# Editing an antibody interface against a Streptomyces toxin-fold protein

The target was a Streptomyces protein containing a restriction endonuclease fold toxin-2 domain, possibly just one domain of the full protein: MVDGVRDTEGMAVEAKFVKRPGSTYRNLDDLENGDNFQEKVLHKKDEKELYKYKAAIEYPAHAGRLRGVEVATNDPDAVPYWDALLVAHGVNGYSRHVP

The starting binder was an antibody Fv with heavy and light variable domains: VH: QVQLVQSGAEVKKPGSSVKVSCKASGGDVSYFLISWVRQAPGQGLEWMGWILIINGSTNYAQKFQGRVIITADESSNTAYMELNSLKSEDTAVYYCAKINVTTDDDIDPDSDRNKDIWGQGTMVTVSS VL: DIVLTQTPLSLPVSLGDQASISCRSSQSVKTLSGVTLLHWYLQKPGQSPKLLIYKVSNRYSGVPDRFSGSGSGTDFTLKISRVEAEDLGVYFCSQADPVLRVTFGAGTKLELK

Predicted complex (target, then binder):
């Protein structure tokens, strides 16, 4: 799936597809208990990416045309992970499982 | 003004279930993360879980995992909490709340993300 | 889950007294981004909890200057410089963990002697 903007509701679509669903560090249990270096690096990368979307949504030149981000993933365990990060960092958006 | 309005008080028998509603209104509430919190008489506050209204995504407190089901109807901006296999110790006031959980540095108290909003509470009494 | 321990559980005062309430967490309450989501609520009889202090030390809109919050790491304090009658009730500390979980202390009842 290619990243893009879905203009019908002003949502940027960010694709986070993995080869082995359910085997990544992107889940609430690892977010809560993420003590190892690889998990921390992944979570920090995800936070930085969300700040880019927050800045884009808040940028005045977009004038409300970009209202939020939809994180599309083939990993159902990642849905609550992305939702928690979006809310915690004040980013309008949600995630969606796309089988 | 954004507000959370809950359904009315309920009296239930042990072994039954209860479903409490919480309607969010008065603003752009689509991205609200709604928590359910209960308080037994004379006791403290106990967080049960949250739901993101727009997609129905949930997270449950370990104590309530398997007994509580939190759902949402995005079209009506209403969250629901269903608690099963009721016992007398489940007698409590049940609140829905939008609690400030954001980590960003924006401390504007008037932003929708920073507002702290509680429903009026729903008394659930479990007795034989 | 993080445990918040409040002391004292009951705090009898006279109007005009300074009051101090402690909240200690079982582990650090900093989020992955380094923010401390430690809040203080006041609950009056028959009412839902009302936010007083958010993120350790920030007064919520409409909260008087006599309320202040402080702390770091695992130890946090709410102070009321001059207790007024409207300040009576039960005070709760709360925190969010890295997965947006919410935990509450057991409460401190501020009451007249």
């Amino acid at each position: 799936m290619v990243d893009g903007v879905r203009d019908t509701e002003g949502m940027a679509v960010e694709a986070k597809f993995v080869k082995r669903p359910g085997s990544t560090y992107r889940n609430l249990d690892d977010l809560e208990n993420g003590d190892n270096f690889q998990e921390k690096v992944l979570h920090k990368k995800d936070e930085k990416e969300l700040y880019k979307y927050k800045a884009a949504i808040e940028y005045p030149a977009h004038a409300g045309r970009l209202r939020g981000v939809e994180v599309a993933t083939n990993d159902p365990d990642a849905v609550p992970y992305w939702d928690a990060l979006l809310v915690a960092h004040g980013v309008n958006g949600y995630s969606r499982h796309v089988p | 003004q954004v507000q959370l309005v809950q359904s009315g008080a309920e009296v239930k028998k042990p072994g039954s279930s209860v479903k409490v509603s919480c309607k969010a209104s008065g603003g752009d509430v689509s991205y609200f993360l709604i928590s359910w919190v209960r308080q037994a008489p004379g006791q403290g506050l106990e967080w049960m879980g949250w739901i993101l209204i727009i997609n129905g995504s949930t997270n449950y407190a370990q104590k309530f995992q398997g007994r509580v089901i939190i759902t949402a109807d995005e079209s009506s901006n209403t969250a629901y909490m269903e608690l099963n296999s009721l016992k007398s110790e489940d007698t409590a006031v049940y609140y829905c709340a939008k609690i400030n959980v954001t980590t960003d540095d924006d401390i504007d108290p008037d932003s929708d993300r920073n507002k702290d909003i509680w429903g009026q509470g729903t008394m659930v009494t479990v007795s034989s | 889950d993080i445990v918040l321990t409040q002391t004292p559980l009951s705090l009898p005062v006279s109007l005009g007294d300074q009051a101090s309430i402690s909240c200690r967490s079982s582990q650090s309450v900093k989020t992955l981004s380094g923010v401390t989501l430690l809040h203080w609520y006041l609950q009056k009889p028959g009412q839902s909890p009302k936010l007083l202090i958010y993120k350790v030390s920030n007064r919520y809109s409409g909260v008087p200057d006599r309320f202040s919050g402080s702390g770091s790491g695992t130890d946090f304090t709410l102070k009321i410089s001059r207790v007024e009658a409207e300040d009576l009730g039960v005070y709760f500390c709360s925190q969010a963990d890295p997965v947006l979980r919410v935990t509450f202390g057991a409460g401190t009842k501020l009451e007249l002697k």

The site centered on a helix carrying target D83, A84, V87 and A88, which led through a loop at G90 and N92 into a strand at G93 to S95. The heavy chain covered much of this stretch, while the light chain reached toward target L28, L31 and E32 on another helix.

No binding was measured; every structure and effect described here came from a computational prediction. Numbering runs sequentially along each chain, and binder residues are marked heavy or light. Each variant was built on the best design so far and compared with it.

## The target strand and the heavy-chain loops

The first variant combined heavy Y31W and light L32M. Heavy Y31, in CDR-H1, had rested on target N92 and G93. Light L32, in CDR-L1, had touched target L31 and H43, with a backbone hydrogen bond to K44. With these edits applied, predicted binding was enhanced, and both were kept. The tryptophan extended its reach to target M11 and R67, while the methionine lay against L31, L85 and H89. A broader ring may have covered the strand better, though either edit could have supplied the gain.

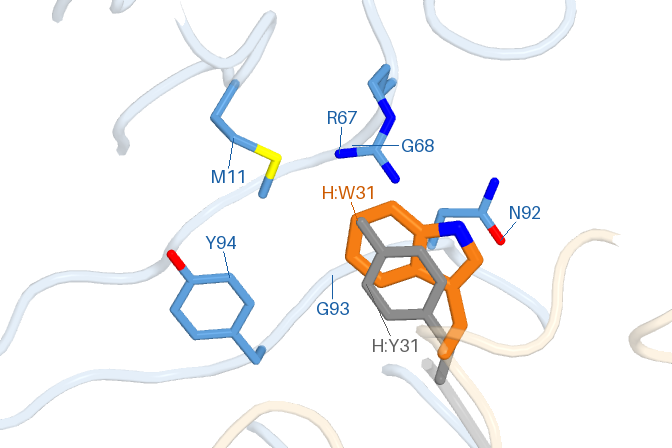
Heavy Y31W near target M11, R67, N92 and G93, with the old side chain gray, the new one orange and target residues blue. In every panel, a dashed line is a polar contact in that particular model; a bond that most other predictions lack is treated as absent in the text.

Next came heavy L52I/N55W/D104E. In CDR-H2, heavy L52 had touched target D83 and Y94, and heavy N55 had contacted Y94 and hydrogen-bonded to D83 and the S95 backbone. Heavy D104, in CDR-H3, had met target Y51 and formed a salt bridge with K54. In the model, this set seemed to hurt binding badly and was dropped. No reliable bound arrangement emerged, so there were no new contacts to read. Replacing a small hydrogen-bonding amide with a bulky indole was one plausible cause.

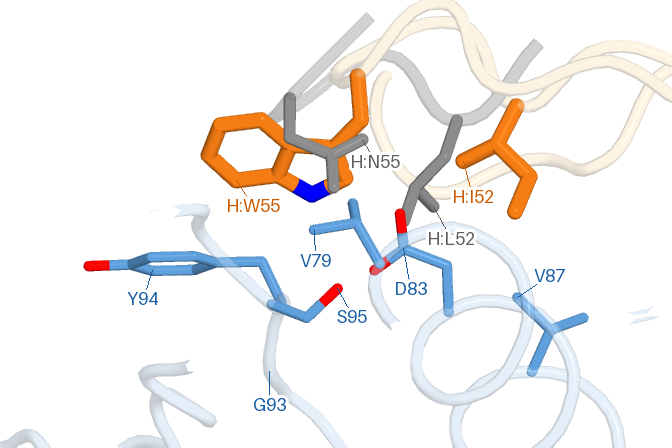
Heavy N55W and L52I near target D83, Y94 and S95.

## CDR-H3 and the light-chain loops

Heavy D104Y and light L100I changed the partner of target K54 and a CDR-L3 leucine lying on target A84 and V87. The predicted hold on the target was essentially unchanged, and neither edit was adopted. The isoleucine preserved the leucine's contacts, and the tyrosine settled against target H89. The salt bridge therefore looked replaceable, perhaps because exposed charge pairs gain little over their interactions with water.

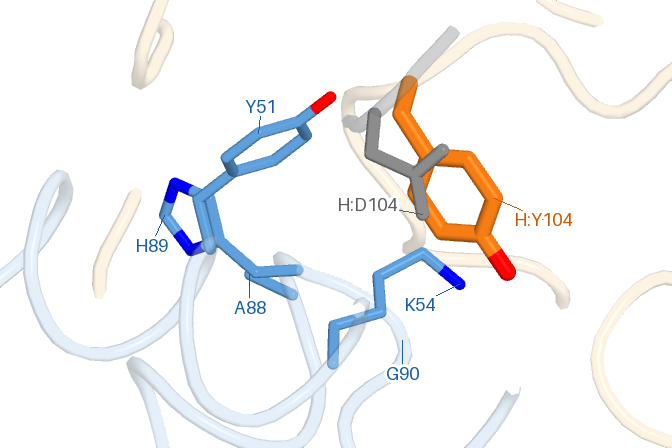
Heavy D104Y near target Y51, K54 and H89.

Heavy T102D/R113Y was paired with light M32I. Heavy T102 had only grazed target V87, A88 and G90, heavy R113 had lain on G90 and hydrogen-bonded to its backbone and to N92, and light M32 had touched L31, L85 and H89. With these edits applied, computed binding was reduced, and they were discarded. The aspartate made little contact, the tyrosine touched G90 without hydrogen bonds, and the isoleucine met only A88. Lost bonds, lost packing or the added charge could each have contributed.

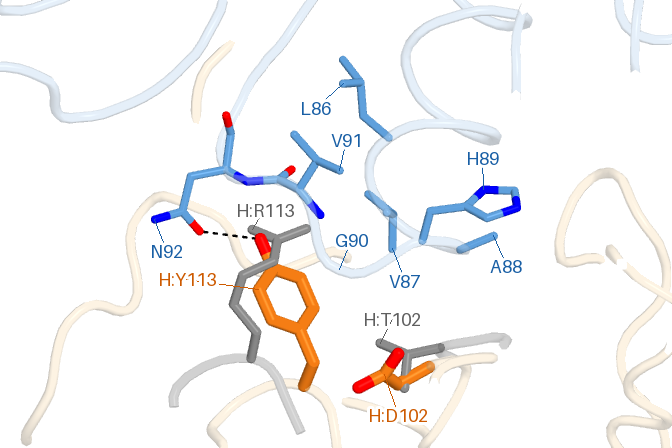
Heavy R113Y and T102D beside the target segment from V87 to N92.

Light M32L/P98V restored the original leucine in place of the methionine on target L31, L85 and H89, and replaced a CDR-L3 proline touching L31. The pair seemed to help predicted binding and was carried forward alongside heavy W31. The leucine regained target H43 and the backbone bond to K44, and the valine stayed on L31. Removing proline may have let the loop settle more comfortably, but the two effects were not separated.

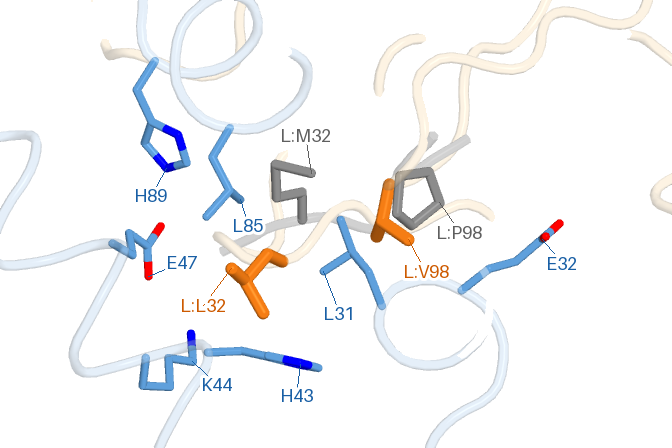
Light M32L and P98V near target L31, E32, H43 and K44.

Heavy D104L and light D97L removed two acids, one bridging to target K54 and the other close to the like-charged target E32. The modelled hold loosened, so both aspartates stayed. The heavy-chain leucine touched K54 and H89, the light-chain leucine touched E32, and heavy R113 lost a salt bridge to target E58. Any relief of repulsion may have been outweighed by placing nonpolar groups against charged ones.

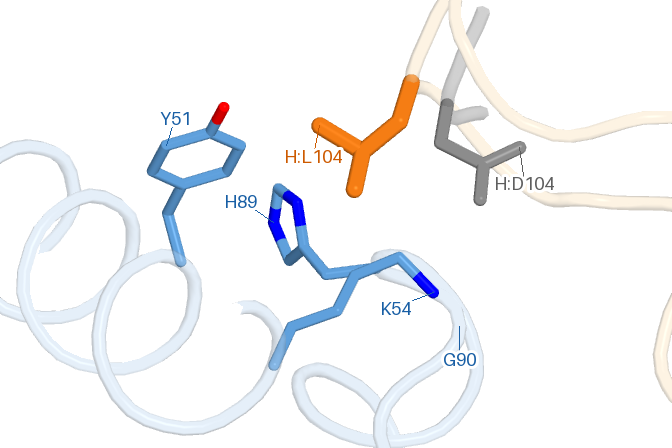
Heavy D104L near target K54 and H89.

## CDR-H2 and the light chain along the helices

Heavy I54T/N59T altered two CDR-H2 residues that rested on target Y94 and L28, respectively. With these edits applied, predicted binding was reduced, and the variant was set aside. Both threonines kept those partners. Elsewhere, light L100 gained target A88, while heavy R113 moved away from K54 and lost its bridge to E58. The local contacts offered no clear explanation.

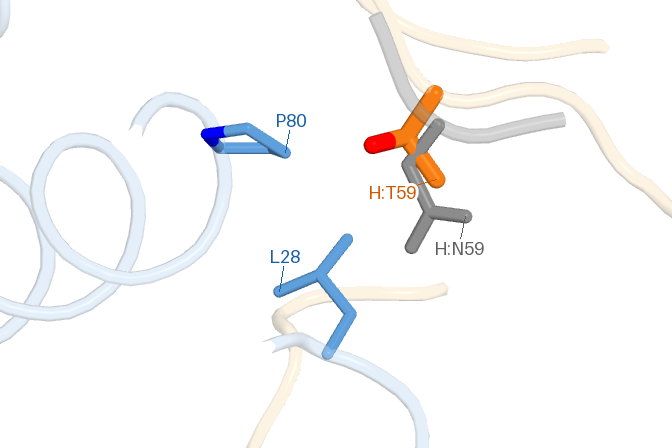
Heavy N59T near target L28 and P80.

Light L32I/D97Y replaced the leucine beside target H43 and K44 and the aspartate near E32. The pair seemed to hurt computed binding and was not kept. The isoleucine touched H43 and E47 but lacked the backbone bond to K44, the tyrosine lay on E32, and heavy T103 gained a hydrogen bond to H89. Both variants with isoleucine at light 32 had now fallen behind, as had both that removed light D97, although always alongside other edits.

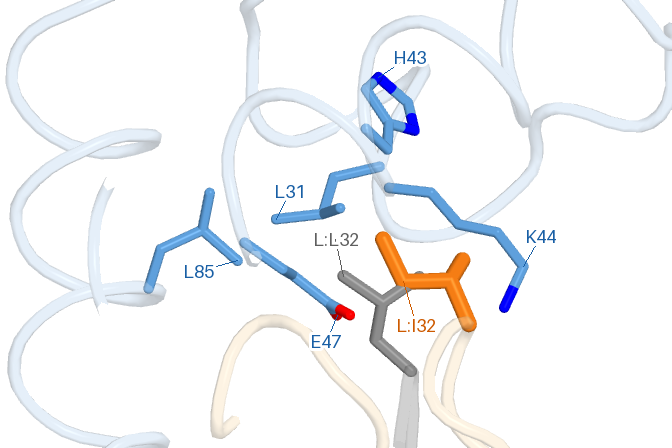
Light L32I near target H43, K44 and E47.

In heavy T58S/N59P, the original threonine had only brushed target P80, and the asparagine had touched L28. The predicted hold was about the same, and the best design so far stood. The serine found no stable partner, but the proline reached both L28 and P80. Heavy L52 gained target V87, while heavy N55 lost Y94 and heavy S57 lost its bond to D83. Gains and losses may have roughly cancelled.

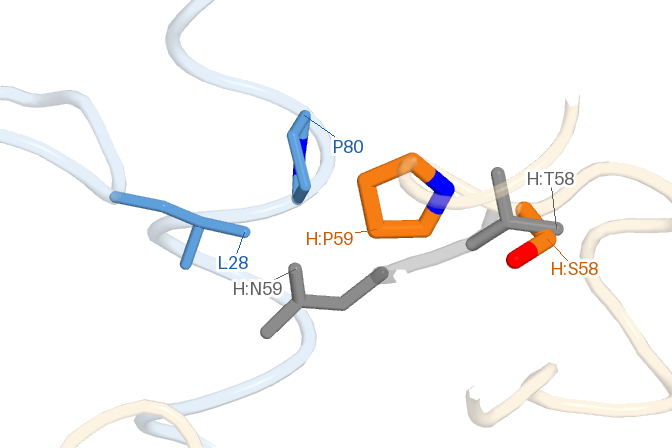
Heavy N59P and T58S near target L28 and P80.

Heavy T58G accompanied light R101Y, which replaced a CDR-L3 arginine salt-bridged to target E32. With these edits applied, modelled binding was reduced, and both were dropped. Neither new residue made lasting contact. Since heavy T58 had hardly touched the target, the missing salt bridge was the likelier cause, though glycine could also have made the loop more flexible.

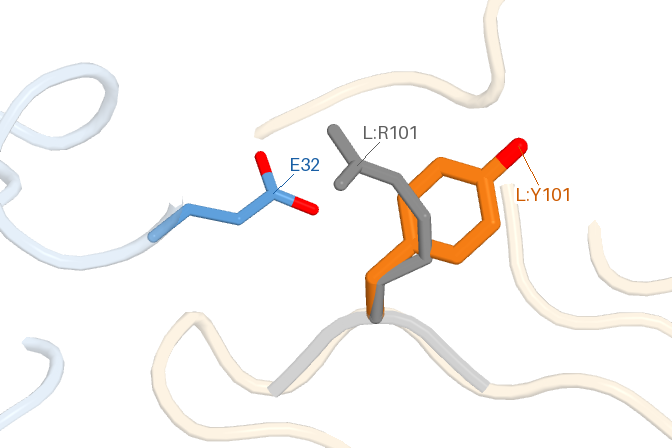
Light R101Y near target E32.

Heavy W50L/S57D came with light R101I. Heavy W50 had skimmed target P80 and A84, heavy S57 had hydrogen-bonded to D83, and light R101 had paired with E32. This set seemed to hurt predicted binding severely and was rejected. The leucine lost touch with the target, the isoleucine scarcely reached E32, and the aspartate sat against P80 and D83. Heavy L52 and N59 also lost target Y94 and L28. Putting an acid beside D83 while removing the counter-charge to E32 probably penalized both acidic sites.

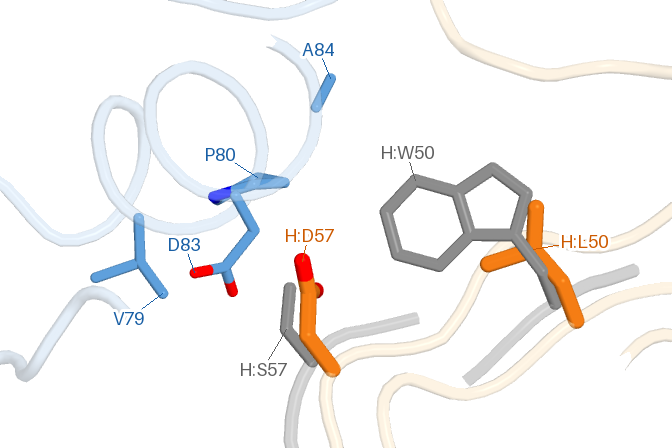
Heavy S57D and W50L near target P80, D83 and A84.

Light S33N/V99A changed a serine at the fringe of target K44 and E47 and a valine nestled against L28, L31 and E32. The computed hold was essentially unchanged, and the edits were not retained. The asparagine made only glancing contacts, now including target Y51 and H89, and the alanine kept L28 and E32 but lost L31. A smaller nonpolar group thus appeared tolerable at light 99.

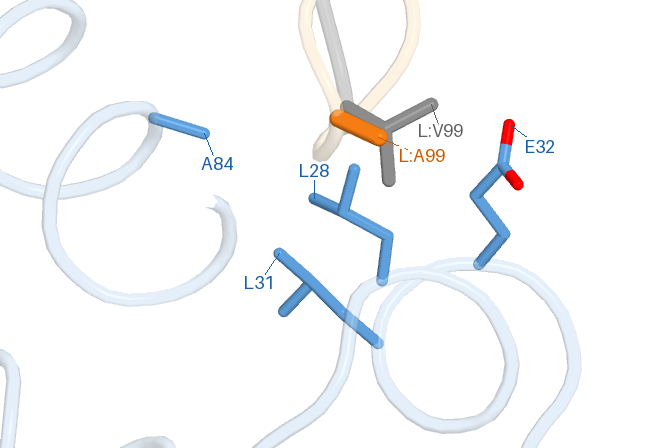
Light V99A near target L28, L31 and E32.

Heavy N55D/V101S replaced the amide bonded to target D83 and the S95 backbone, along with a CDR-H3 valine barely reaching V87 and A88. With these edits applied, predicted binding was reduced, and they were left behind. The aspartate kept Y94 and the S95 bond but now faced D83 with a like charge, and the serine had no steady partner. New contacts from heavy W31 to Y94 and light L100 to A88 did not compensate. As with heavy S57D, exchanging a hydrogen-bond donor for an acid near D83 was the likely problem.

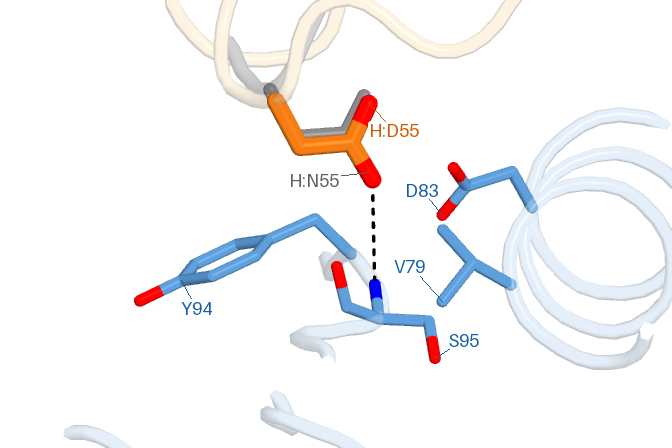
Heavy N55D near target D83, Y94 and S95.

## The heavy chain across the strand and adjoining loop

Heavy W31F/L52N/I54T changed the ring on target M11, R67, N92 and G93, the leucine on D83 and Y94, and the isoleucine on Y94. The three seemed to help modelled binding and were all carried forward. The phenylalanine kept the tryptophan's partners and added Y94, the asparagine hydrogen-bonded to D83, and the threonine remained on Y94. Heavy W50 and S57 gained target P80, while heavy N55 lost Y94. A neutral donor plausibly suited D83 better than leucine had, though no edit was isolated. Heavy I54T had also appeared in a variant that fell behind, a reminder that an edit cannot be judged apart from its companions.

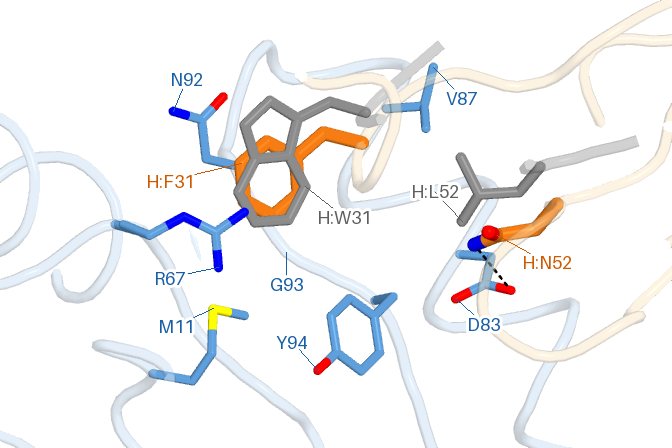
Heavy W31F and L52N near target M11, R67, D83 and Y94.

Heavy F31L/T102W replaced that phenylalanine, which spanned target M11, R67 and N92 to Y94, and a threonine now bonded to the A88 backbone. The predicted hold loosened, and the edits were discarded. The leucine only grazed N92 and G93, while the tryptophan touched H89 and G90 without the hydrogen bond. Leucine probably lacked the breadth to cover the strand.

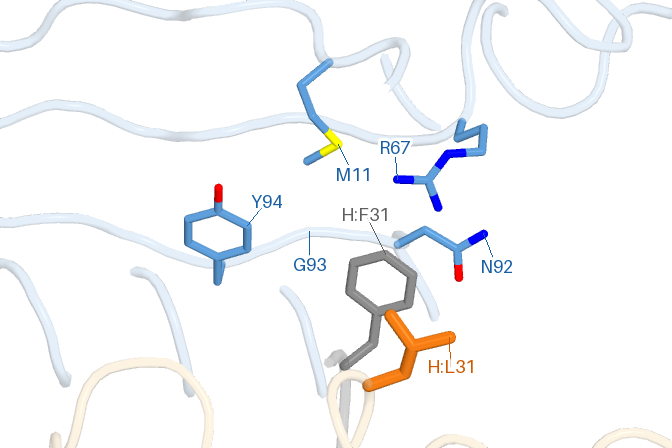
Heavy F31L near target M11, R67, N92, G93 and Y94.

Heavy D104N/R113Y removed two charges. The aspartate had bridged to target K54 while lying near E58, and the arginine had bonded to the G90 backbone while lying near K54. With these edits applied, computed binding was maintained, and the best design so far stayed in place. The asparagine touched H89 and bonded to its backbone, and the tyrosine lay on G90 and N92, bonding to V91 and N92. Light L32 gained target E47, and light D1 moved away from E32. New hydrogen bonds and fewer repulsions may have offset the lost bridge.

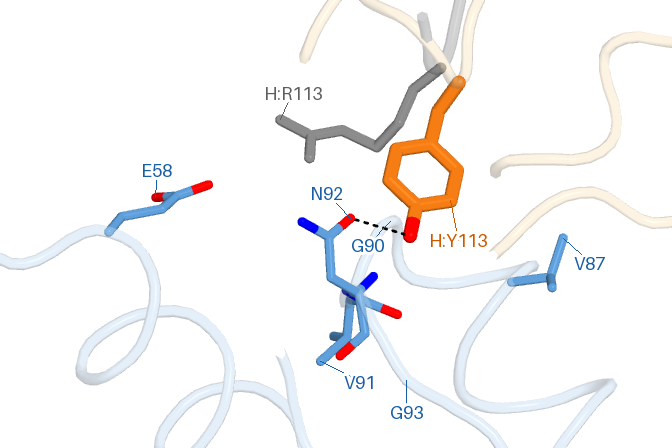
Heavy R113Y near target G90, V91 and N92.

Heavy F31I/N59V/R113L replaced the ring on the strand, the asparagine on target L28 and the arginine bonded to G90. These edits seemed to hurt predicted binding greatly and were dropped. The isoleucine retained only N92, the valine hardly reached L28, and the leucine touched G90 and N92 without hydrogen bonds. Heavy W50 lost P80, and new contacts from heavy I107 to G90 and light V98 to E32 did not make up the difference. The shrunken footprint at heavy 31 again suggested a need for an aromatic ring.

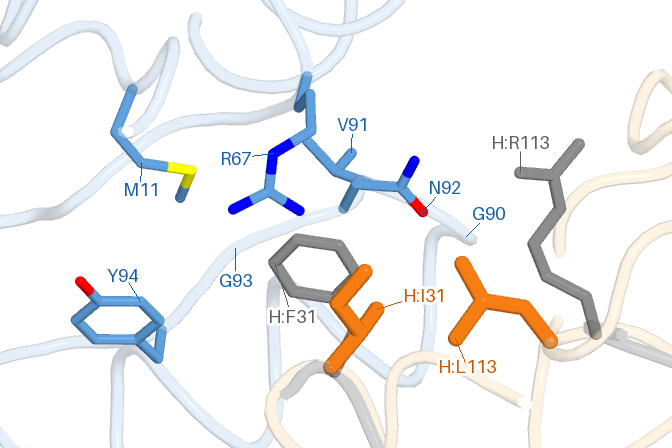
Heavy F31I and R113L near target M11, R67, G90 and N92.

## What the target asks of a binder

The overall best design carried heavy Y31F/L52N/I54T and light P98V relative to the start: VH: QVQLVQSGAEVKKPGSSVKVSCKASGGDVSFFLISWVRQAPGQGLEWMGWINITNGSTNYAQKFQGRVIITADESSNTAYMELNSLKSEDTAVYYCAKINVTTDDDIDPDSDRNKDIWGQGTMVTVSS VL: DIVLTQTPLSLPVSLGDQASISCRSSQSVKTLSGVTLLHWYLQKPGQSPKLLIYKVSNRYSGVPDRFSGSGSGTDFTLKISRVEAEDLGVYFCSQADVVLRVTFGAGTKLELK

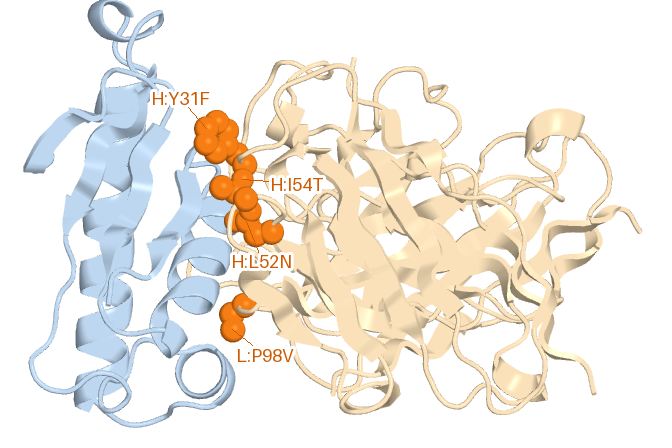
The final complex, with the target pale blue, the binder pale orange and side chains that differ from the start shown as orange spheres.

Its predicted binding was far better than that of the starting design, although the modelled interface was only moderately confident. Because edits came in groups, the preferences at single positions remain inferences.

The predictions favored an aromatic ring at heavy 31, spread over target M11, R67 and N92 to Y94, and neutral hydrogen-bond donors at heavy 52, 55 and 57 around target D83. Heavy T102 and T103 bonded to the target A88 backbone, and light R101 supplied a positive partner for E32. Nonpolar side chains at light 32 and 98 to 100 covered target L28, L31, A84 and V87. Heavy 104 and 113 were more permissive, accepting some neutral residues able to hydrogen-bond.

The predictions argued against acids beside target D83, aliphatic residues at heavy 31 and loss of the arginine facing E32. More tentatively, they disfavored bulk at heavy 55, isoleucine at light 32 and hydrophobic replacements for light D97.